The target was the ribosomal subunit interface protein from the pseudomallei group.

Target sequence: MKLPLEISIQGMPRSAALEEAIARHAAKLERYCAEIIRCRVSVILDDKHKHQGKPFDVHVDVTIPGREIVSNRESDEDVYVALRDAFGNAERMLDDAASKRRDQTRRSA

Starting binder sequence: HEEGETPEERRRRERERQRRIQRLLEKMIRNNPDLLADLSPEERERLIREYREILEQLYGPSQ

In silico complex, binder last:
């Protein structure tokens, strides 16, 4: 399965396991929307914020036909928690969009 | 500024650092059951090892 996935990691060393986890989350998005044009994931570690308790910032952008409509940002002390939450938000938004289309099609009134 | 840590202070700081890293690893495991269930035992071990390396760089010794 080919998903156009772009991963940007800043402020920390690259991790193959992290990138594979991102790819696994992104692959699940296709189950909610078959027409994903692009998925961009940005992971930022800001060293200045580690003393404030949430140094990891994860941002997920999903492009579907017609426009860019999903942008999710989550911050956490644990990058995998931030990643899960960011993709959870994206899944909910895509599922809601698909549900509204299905509902409009069946309720032709 | 202090002139330096005693060896005992350094061991205490290192133990506290390792406990924080372990707690963050345990939190990741507890909060990501679906991710970990999809991984083989070898994939899970690699993920934990690489994440520990990131945490060690973030919370490691620095001036």
């Amino acid at each position: 399965m080919k998903l156009p996935l772009e991963i940007s990691i800043q402020g920390m060393p690259r991790s193959a396991a992290l990138e594979e986890a991102i790819a696994r989350h992104a692959a699940k998005l296709e189950r909610y929307c078959a027409e994903i044009i692009r998925c961009r994931v940005s992971v930022i570690l800001d060293d200045k914020h580690k003393h404030q308790g949430k140094p990891f910032d994860v941002h997920v952008d999903v492009t579907i036909p017609g426009r860019e409509i999903v942008s999710n940002r989550e911050s956490d002390e644990d990058v995998y928690v931030a990643l899960r939450d960011a993709f959870g938000n994206a899944e909910r938004m895509l599922d809601d969009a698909a549900s509204k289309r299905r509902d409009q099609t069946r309720r032709s009134a | 500024h202090e002139e330096g840590e005693t060896p005992e202070e350094r061991r205490r700081r290192e133990r506290e650092r390792q406990r924080r890293i372990q707690r963050l690893l345990e939190k990741m495991i507890r909060n990501n059951p679906d991710l970990l269930a999809d991984l083989s035992p070898e994939e899970r071990e690699r993920l934990i090892r690489e994440y520990r390396e990131i945490l060690e760089q973030l919370y490691g010794p620095s001036q």

Every structure described here, and every gain, loss or neutral effect, was computed rather than measured.

In the D34E/Y51H variant, the predicted interaction with the target was strengthened. Binder Tyr51, in helix 3, had rested against target Asp78, Val79 and Tyr80, hydrogen-bonding to Asp78 and the Val79 backbone. The smaller histidine gave up those bonds and lay against target Phe56 and Tyr80. Position 34, in binder helix 2, made no steady contact before or after. A better fit of the ring was a plausible cause, though neither change was tested alone. This variant became the working design.

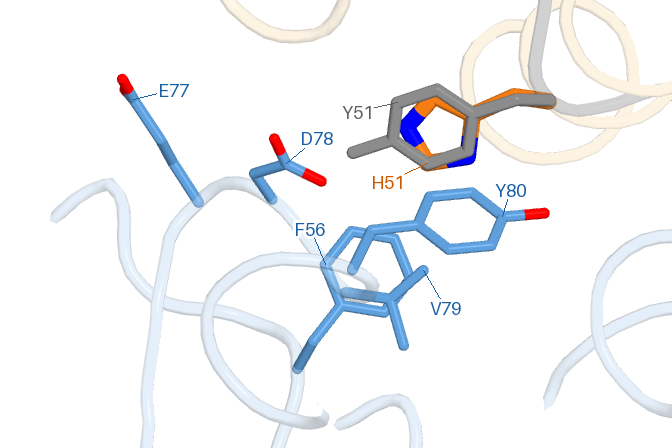
Y51H beside target Phe56, Glu77, Asp78, Val79 and Tyr80, with the old side chain gray, the new one orange and target residues blue. In every panel, a dashed line is a polar contact in that particular model; only those that persist from model to model count as bonds in the text.

The model said that M28L/L58A weakened the interface with the target. In binder helix 1, Met28 had touched target Asp78 and Tyr80, whereas leucine reached only Tyr80. In helix 3, Ala58 kept a backbone hydrogen bond to target Lys50 and contact with Leu45, but traded packing against Lys50 and Pro55 for Phe56. The shorter side chains probably buried less surface, despite new contacts elsewhere, and neither was kept.

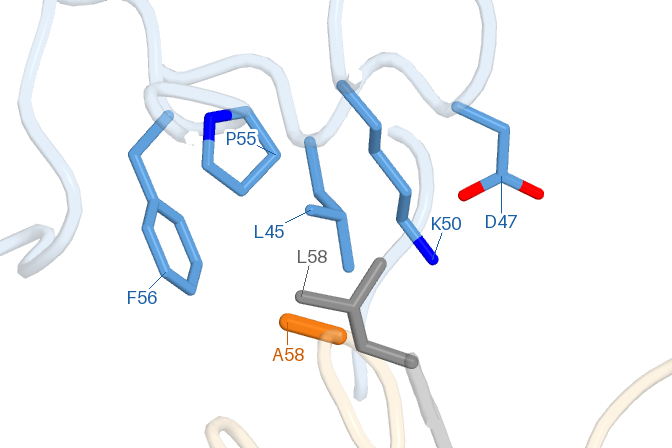
L58A with target Leu45, Asp47, Lys50, Pro55 and Phe56.

Note that D38E was expected to strengthen the complex with the target. Asp38, in binder helix 2, had only grazed target Arg24. Glutamate carries the same charge one methylene farther out, and it formed salt bridges with target Arg24 and Lys28. That extra reach toward a basic patch probably explained the gain, and the change joined the working design.

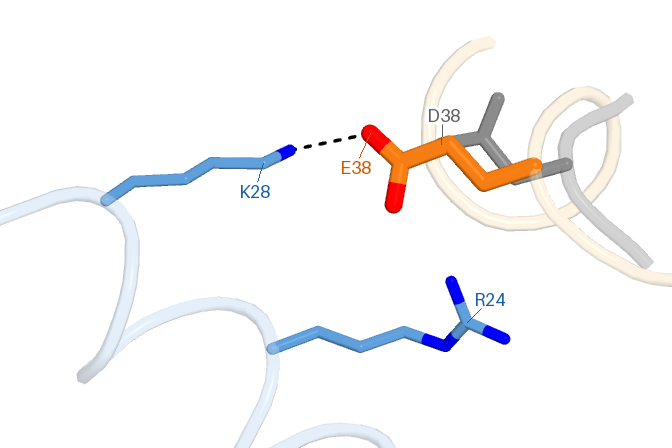
D38E with target Arg24 and Lys28.

In the L24H/N32S variant, the modelled interaction was weakened. Asn32, in the loop after binder helix 1, had hydrogen-bonded to target Asp78 and leaned on Tyr80. Serine, apparently too short for that role, lost the bond and scarcely reached the ring. His24, in helix 1, met target Glu77 more fully than leucine had, but its own effect could not be separated. Both changes were dropped.

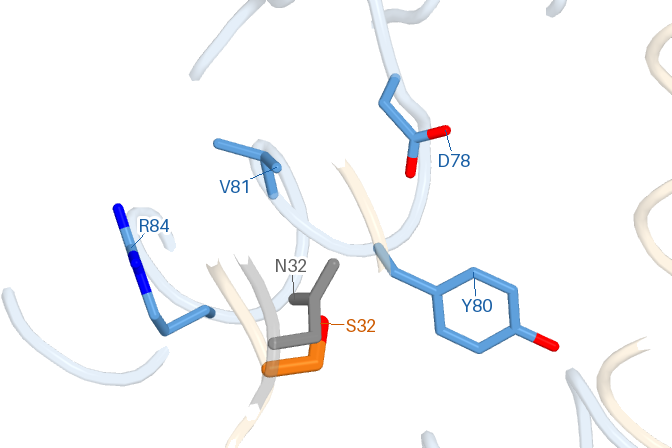
N32S with target Asp78, Tyr80, Val81 and Arg84.

According to the model, K27Q/L35G greatly weakened the interface. Lys27, in binder helix 1, had formed a salt bridge with target Glu77, while Leu35, in helix 2, had nestled against target Ala21 and Tyr80. The variant could not be placed reliably on the target, so its contacts were unknown. Glutamine lacks the charge, and glycine both removes a nonpolar side chain and tends to loosen helices, so either could have hurt. The working design stood.

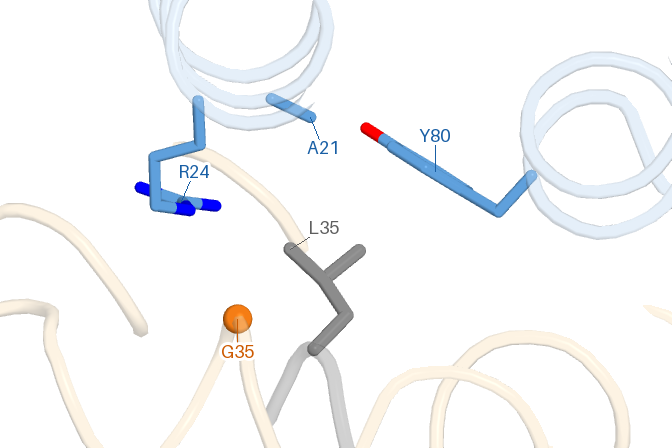
L35G with target Ala21, Arg24 and Tyr80.

N32R/E50R was expected to weaken the complex severely. Binder Glu50, in helix 3, had hydrogen-bonded to target Ser15 and the backbone of Ala16 and Ala17. A target helix begins there, and exposed backbone NH groups suit a carboxylate much better than an arginine. The other arginine may have crowded the site of binder Asn32 beside target Asp78 and Tyr80. No dependable bound structure emerged to check either idea, and the pair was discarded.

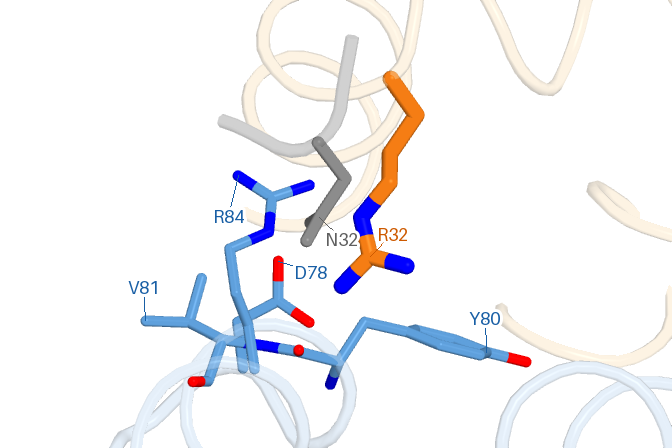
N32R with target Asp78, Tyr80, Val81 and Arg84.

In the N32H/L35K variant, the predicted interaction was much weakened. Again the binder's placement was uncertain. Lysine would have brought a charge to the nonpolar spot that binder Leu35 filled between target Ala21 and Tyr80, and histidine may not have reproduced the bond from binder Asn32 to target Asp78. Neither change was carried forward.

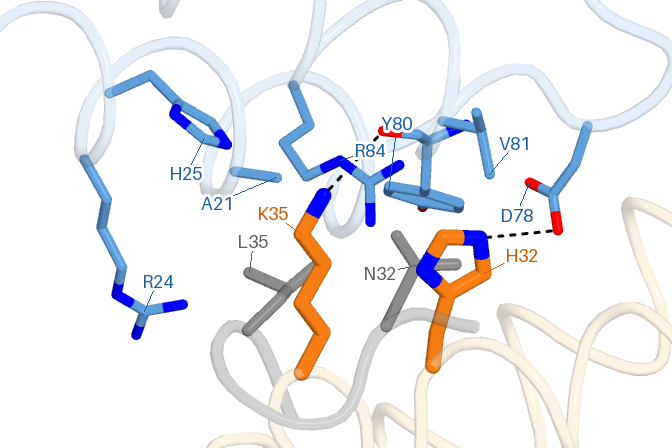
N32H/L35K with target Ala21, Arg24, His25, Asp78, Tyr80, Val81 and Arg84.

The model indicated that L24P/R46K weakened the interface. Arg46, in binder helix 3, had made a salt bridge with target Glu20, whereas lysine merely brushed Ala16 and Ala17. Binder Pro24 touched target Glu77 and Asp78, but proline lacks a backbone NH and may have distorted helix 1. Despite added contacts nearby, the hydrogen bonds from binder Asn32 to target Asp78 and from binder Gln57 to the target Gly11 backbone disappeared. The variant was set aside.

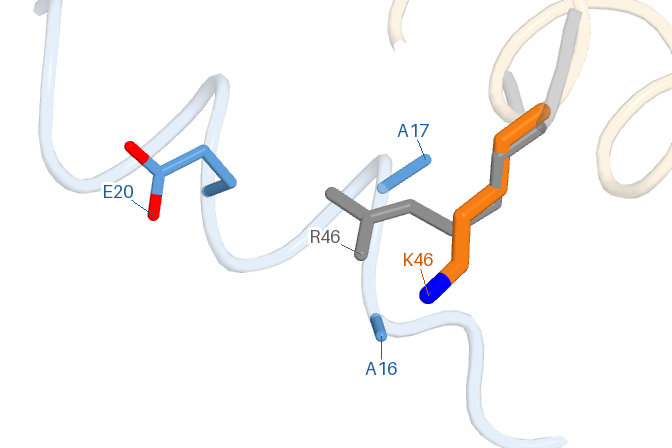
R46K with target Ala16, Ala17 and Glu20.

Note that L47M was expected to weaken the complex. Leucine and methionine at this position in binder helix 3 both lay against target Ala17 and Tyr80, so the contacts did not explain the loss. Possibly the branched leucine filled the space more snugly than the flexible methionine. Leu47 stayed in the working design.

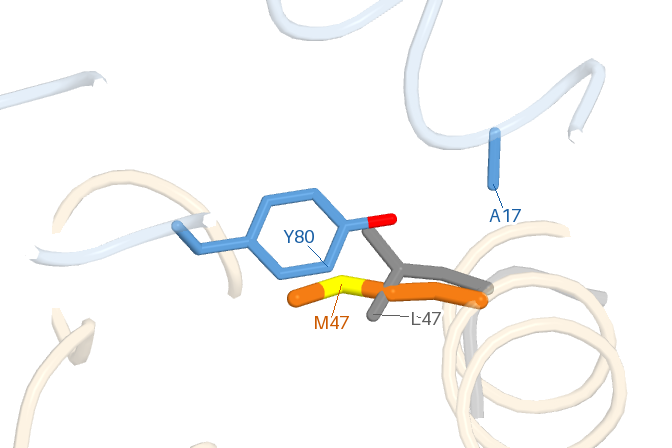
L47M with target Ala17 and Tyr80.

In the L24I variant, the computed interaction was weakened. Isoleucine pressed against target Glu77 and Asp78, where leucine had only skimmed Glu77, and binder Lys27 gained a salt bridge to target Asp76. However, binder Asn32 and Gln57 again lost their hydrogen bonds to the target. Branching close to the backbone may have shifted how helix 1 sat, at a cost the new contacts did not repay. The change was not kept.

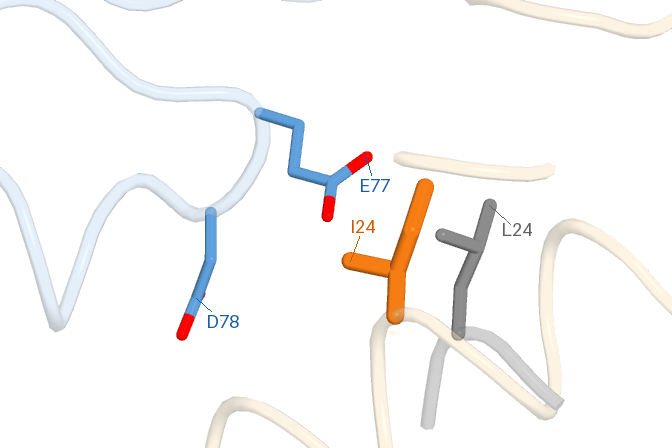
L24I with target Glu77 and Asp78.

The model said that M28N weakened the interface sharply. Asparagine hydrogen-bonded to target Asp78 through both side chain and backbone, but lost the contact that binder Met28 had made with target Tyr80. Binder Gln57 also let go of target Gly11. This single change suggested that a long nonpolar side chain was worth more here than added polar bonds, which must compete with water. Methionine was retained.

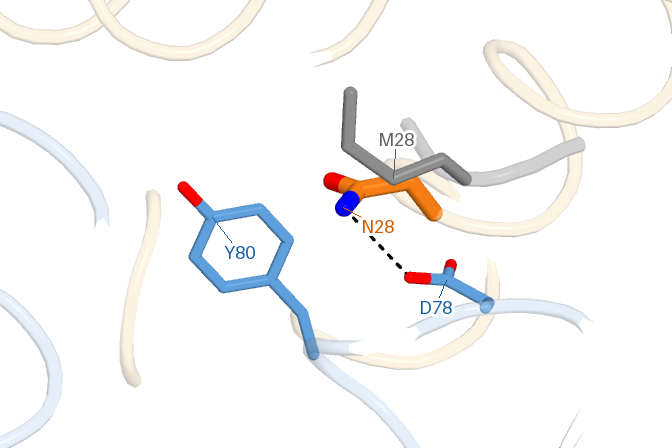
M28N with target Asp78 and Tyr80.

R46Y/H51I was expected to leave the complex far weaker. Tyrosine could not replace the salt bridge from binder Arg46 to target Glu20, and isoleucine put a branched group where the flat ring of binder His51 had met target Tyr80. Either change in helix 3 might have been responsible, and there was no trustworthy bound arrangement to inspect. Both were dropped.

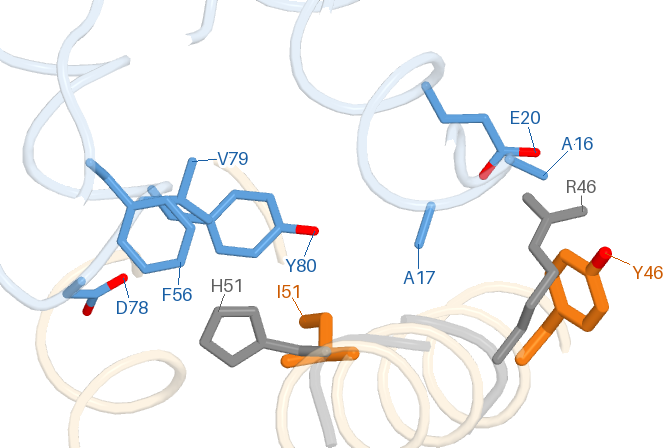
R46Y/H51I with target Ala16, Ala17, Glu20, Phe56, Asp78, Val79 and Tyr80.

In the N31L/E50D variant, the predicted interaction was greatly weakened. Leu31, in binder helix 1, preserved the backbone hydrogen bond to target Arg84 and added contact with Val81. Binder Asp50 still bonded to target Ser15, but no longer to the backbone of Ala16 and Ala17. The shorter acid probably could not cap that helix, although the changes came together and binder Asn32 and Gln57 lost their hydrogen bonds too. The working design stayed as it was.

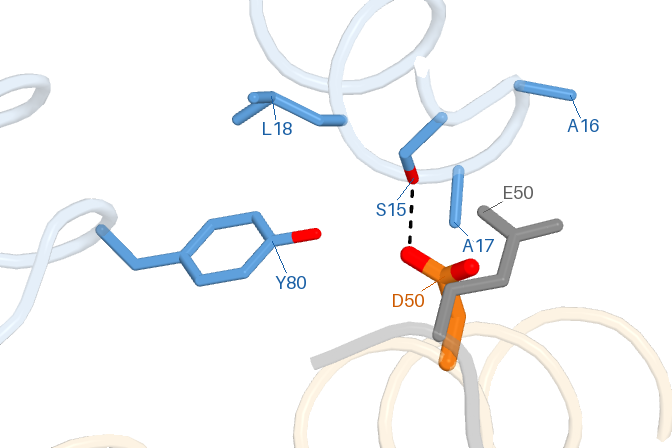
E50D with target Ser15, Ala16, Ala17, Leu18 and Tyr80.

By the model's estimate, L47I/Q57V left the interface about as strong as before. Like leucine, binder Ile47 contacted target Ala17 and Tyr80. Farther along helix 3, Val57 stayed against target Pro13 but lacked glutamine's hydrogen bond to the Gly11 backbone, suggesting that this bond mattered little. With no clear gain, the pair was not adopted.

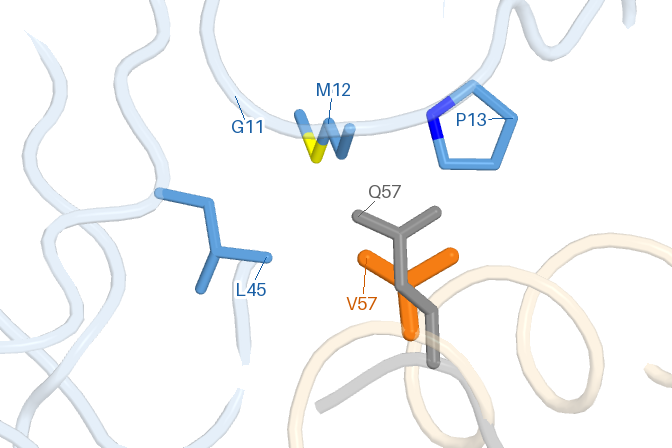
Q57V with target Gly11, Met12, Pro13 and Leu45.

Note that Q57A/G60P was expected to strengthen the complex. Binder Ala57 also gave up the bond to target Gly11 while keeping contact with Pro13. Position 60, in the loop after binder helix 3, had no lasting target contact as glycine or proline. The contacts therefore did not explain the gain. Alanine may have steadied the helix, or proline may have restrained the tail. Both entered the working design.

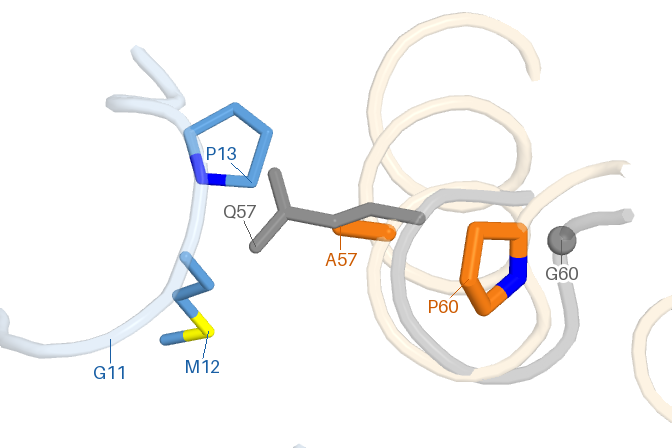
Q57A/G60P with target Gly11, Met12 and Pro13.

In the E38W/L39D variant, the modelled interaction was weakened. Binder Glu38 had been paired with target Lys28, and tryptophan exchanged that salt bridge for contact with Arg24. In the adjoining binder loop, Asp39 formed a salt bridge with target Arg24 in place of leucine's packing. The new arrangement apparently served this basic patch less well, though neither change could be singled out, and both were discarded.

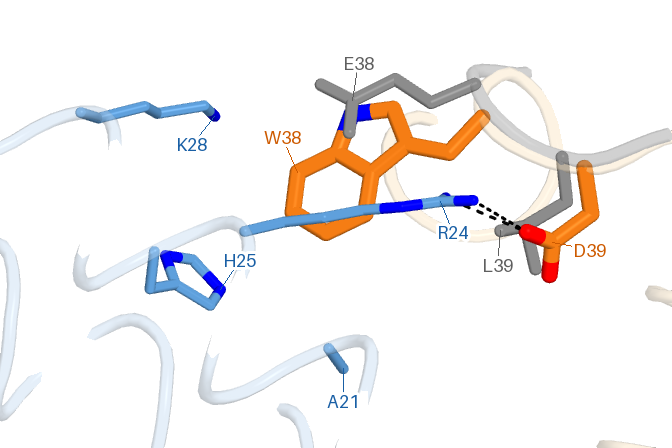
E38W/L39D with target Ala21, Arg24, His25 and Lys28.

The model said that E2W left the interface essentially intact. Position 2, in the binder's N-terminal loop, had no steady contact with the target as either residue, which probably explained why so different a side chain mattered so little. The change was not kept.

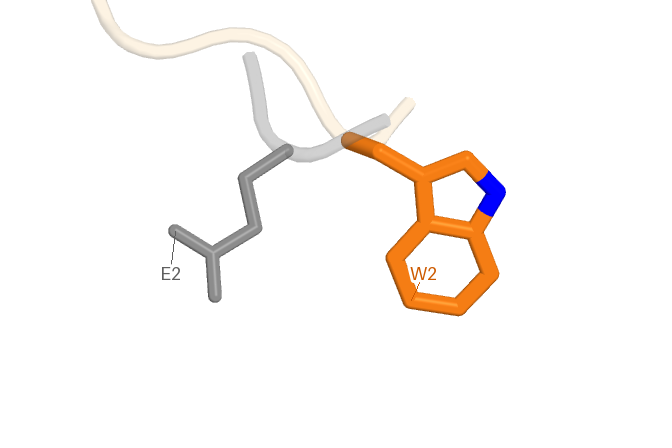
E2W, with no target residue near enough to be drawn.

The best design overall carried D34E/D38E/Y51H/Q57A/G60P. It was predicted to be far better than the starting binder, and its interface was modelled with confidence.

Final binder sequence: HEEGETPEERRRRERERQRRIQRLLEKMIRNNPELLAELSPEERERLIREHREILEALYPPSQ

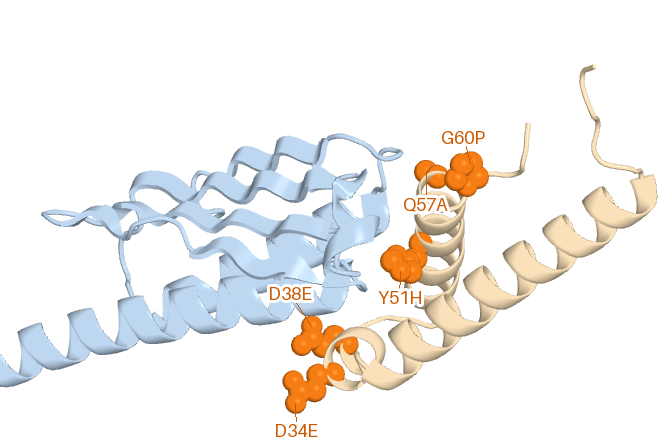
The whole final complex, with the target pale blue, the binder pale orange and side chains that differ from the start as orange spheres.

The predictions favored a binder that surrounded target Tyr80 with nonpolar Met28, Leu35 and Leu47, the compact ring of His51, and Asn32, which also hydrogen-bonded to target Asp78. Binder Ile54, Ala57 and Leu58 extended the nonpolar surface over target Met12, Pro13, Leu45, Pro55 and Phe56, with no need for a polar side chain at 57.

Around that core, they favored charges with enough reach: binder Glu50 at the start of the target helix beside Ser15, binder Glu38 toward target Lys28, and binder Lys27 opposite target Glu77. Binder Leu39 and Glu43 offered target Arg24 packing and a salt bridge, while binder Asn31 made a backbone hydrogen bond to target Arg84.

Single changes argued against asparagine at binder position 28, isoleucine at 24 and methionine at 47. Paired changes argued, less specifically, against shortening or reversing the charged side chain at 50, putting glycine or lysine at 35, and replacing binder Asn32 or Arg46. Across these variants, the predictions favored preserving the packing around target Tyr80 and the well-placed polar bonds over simply adding contacts.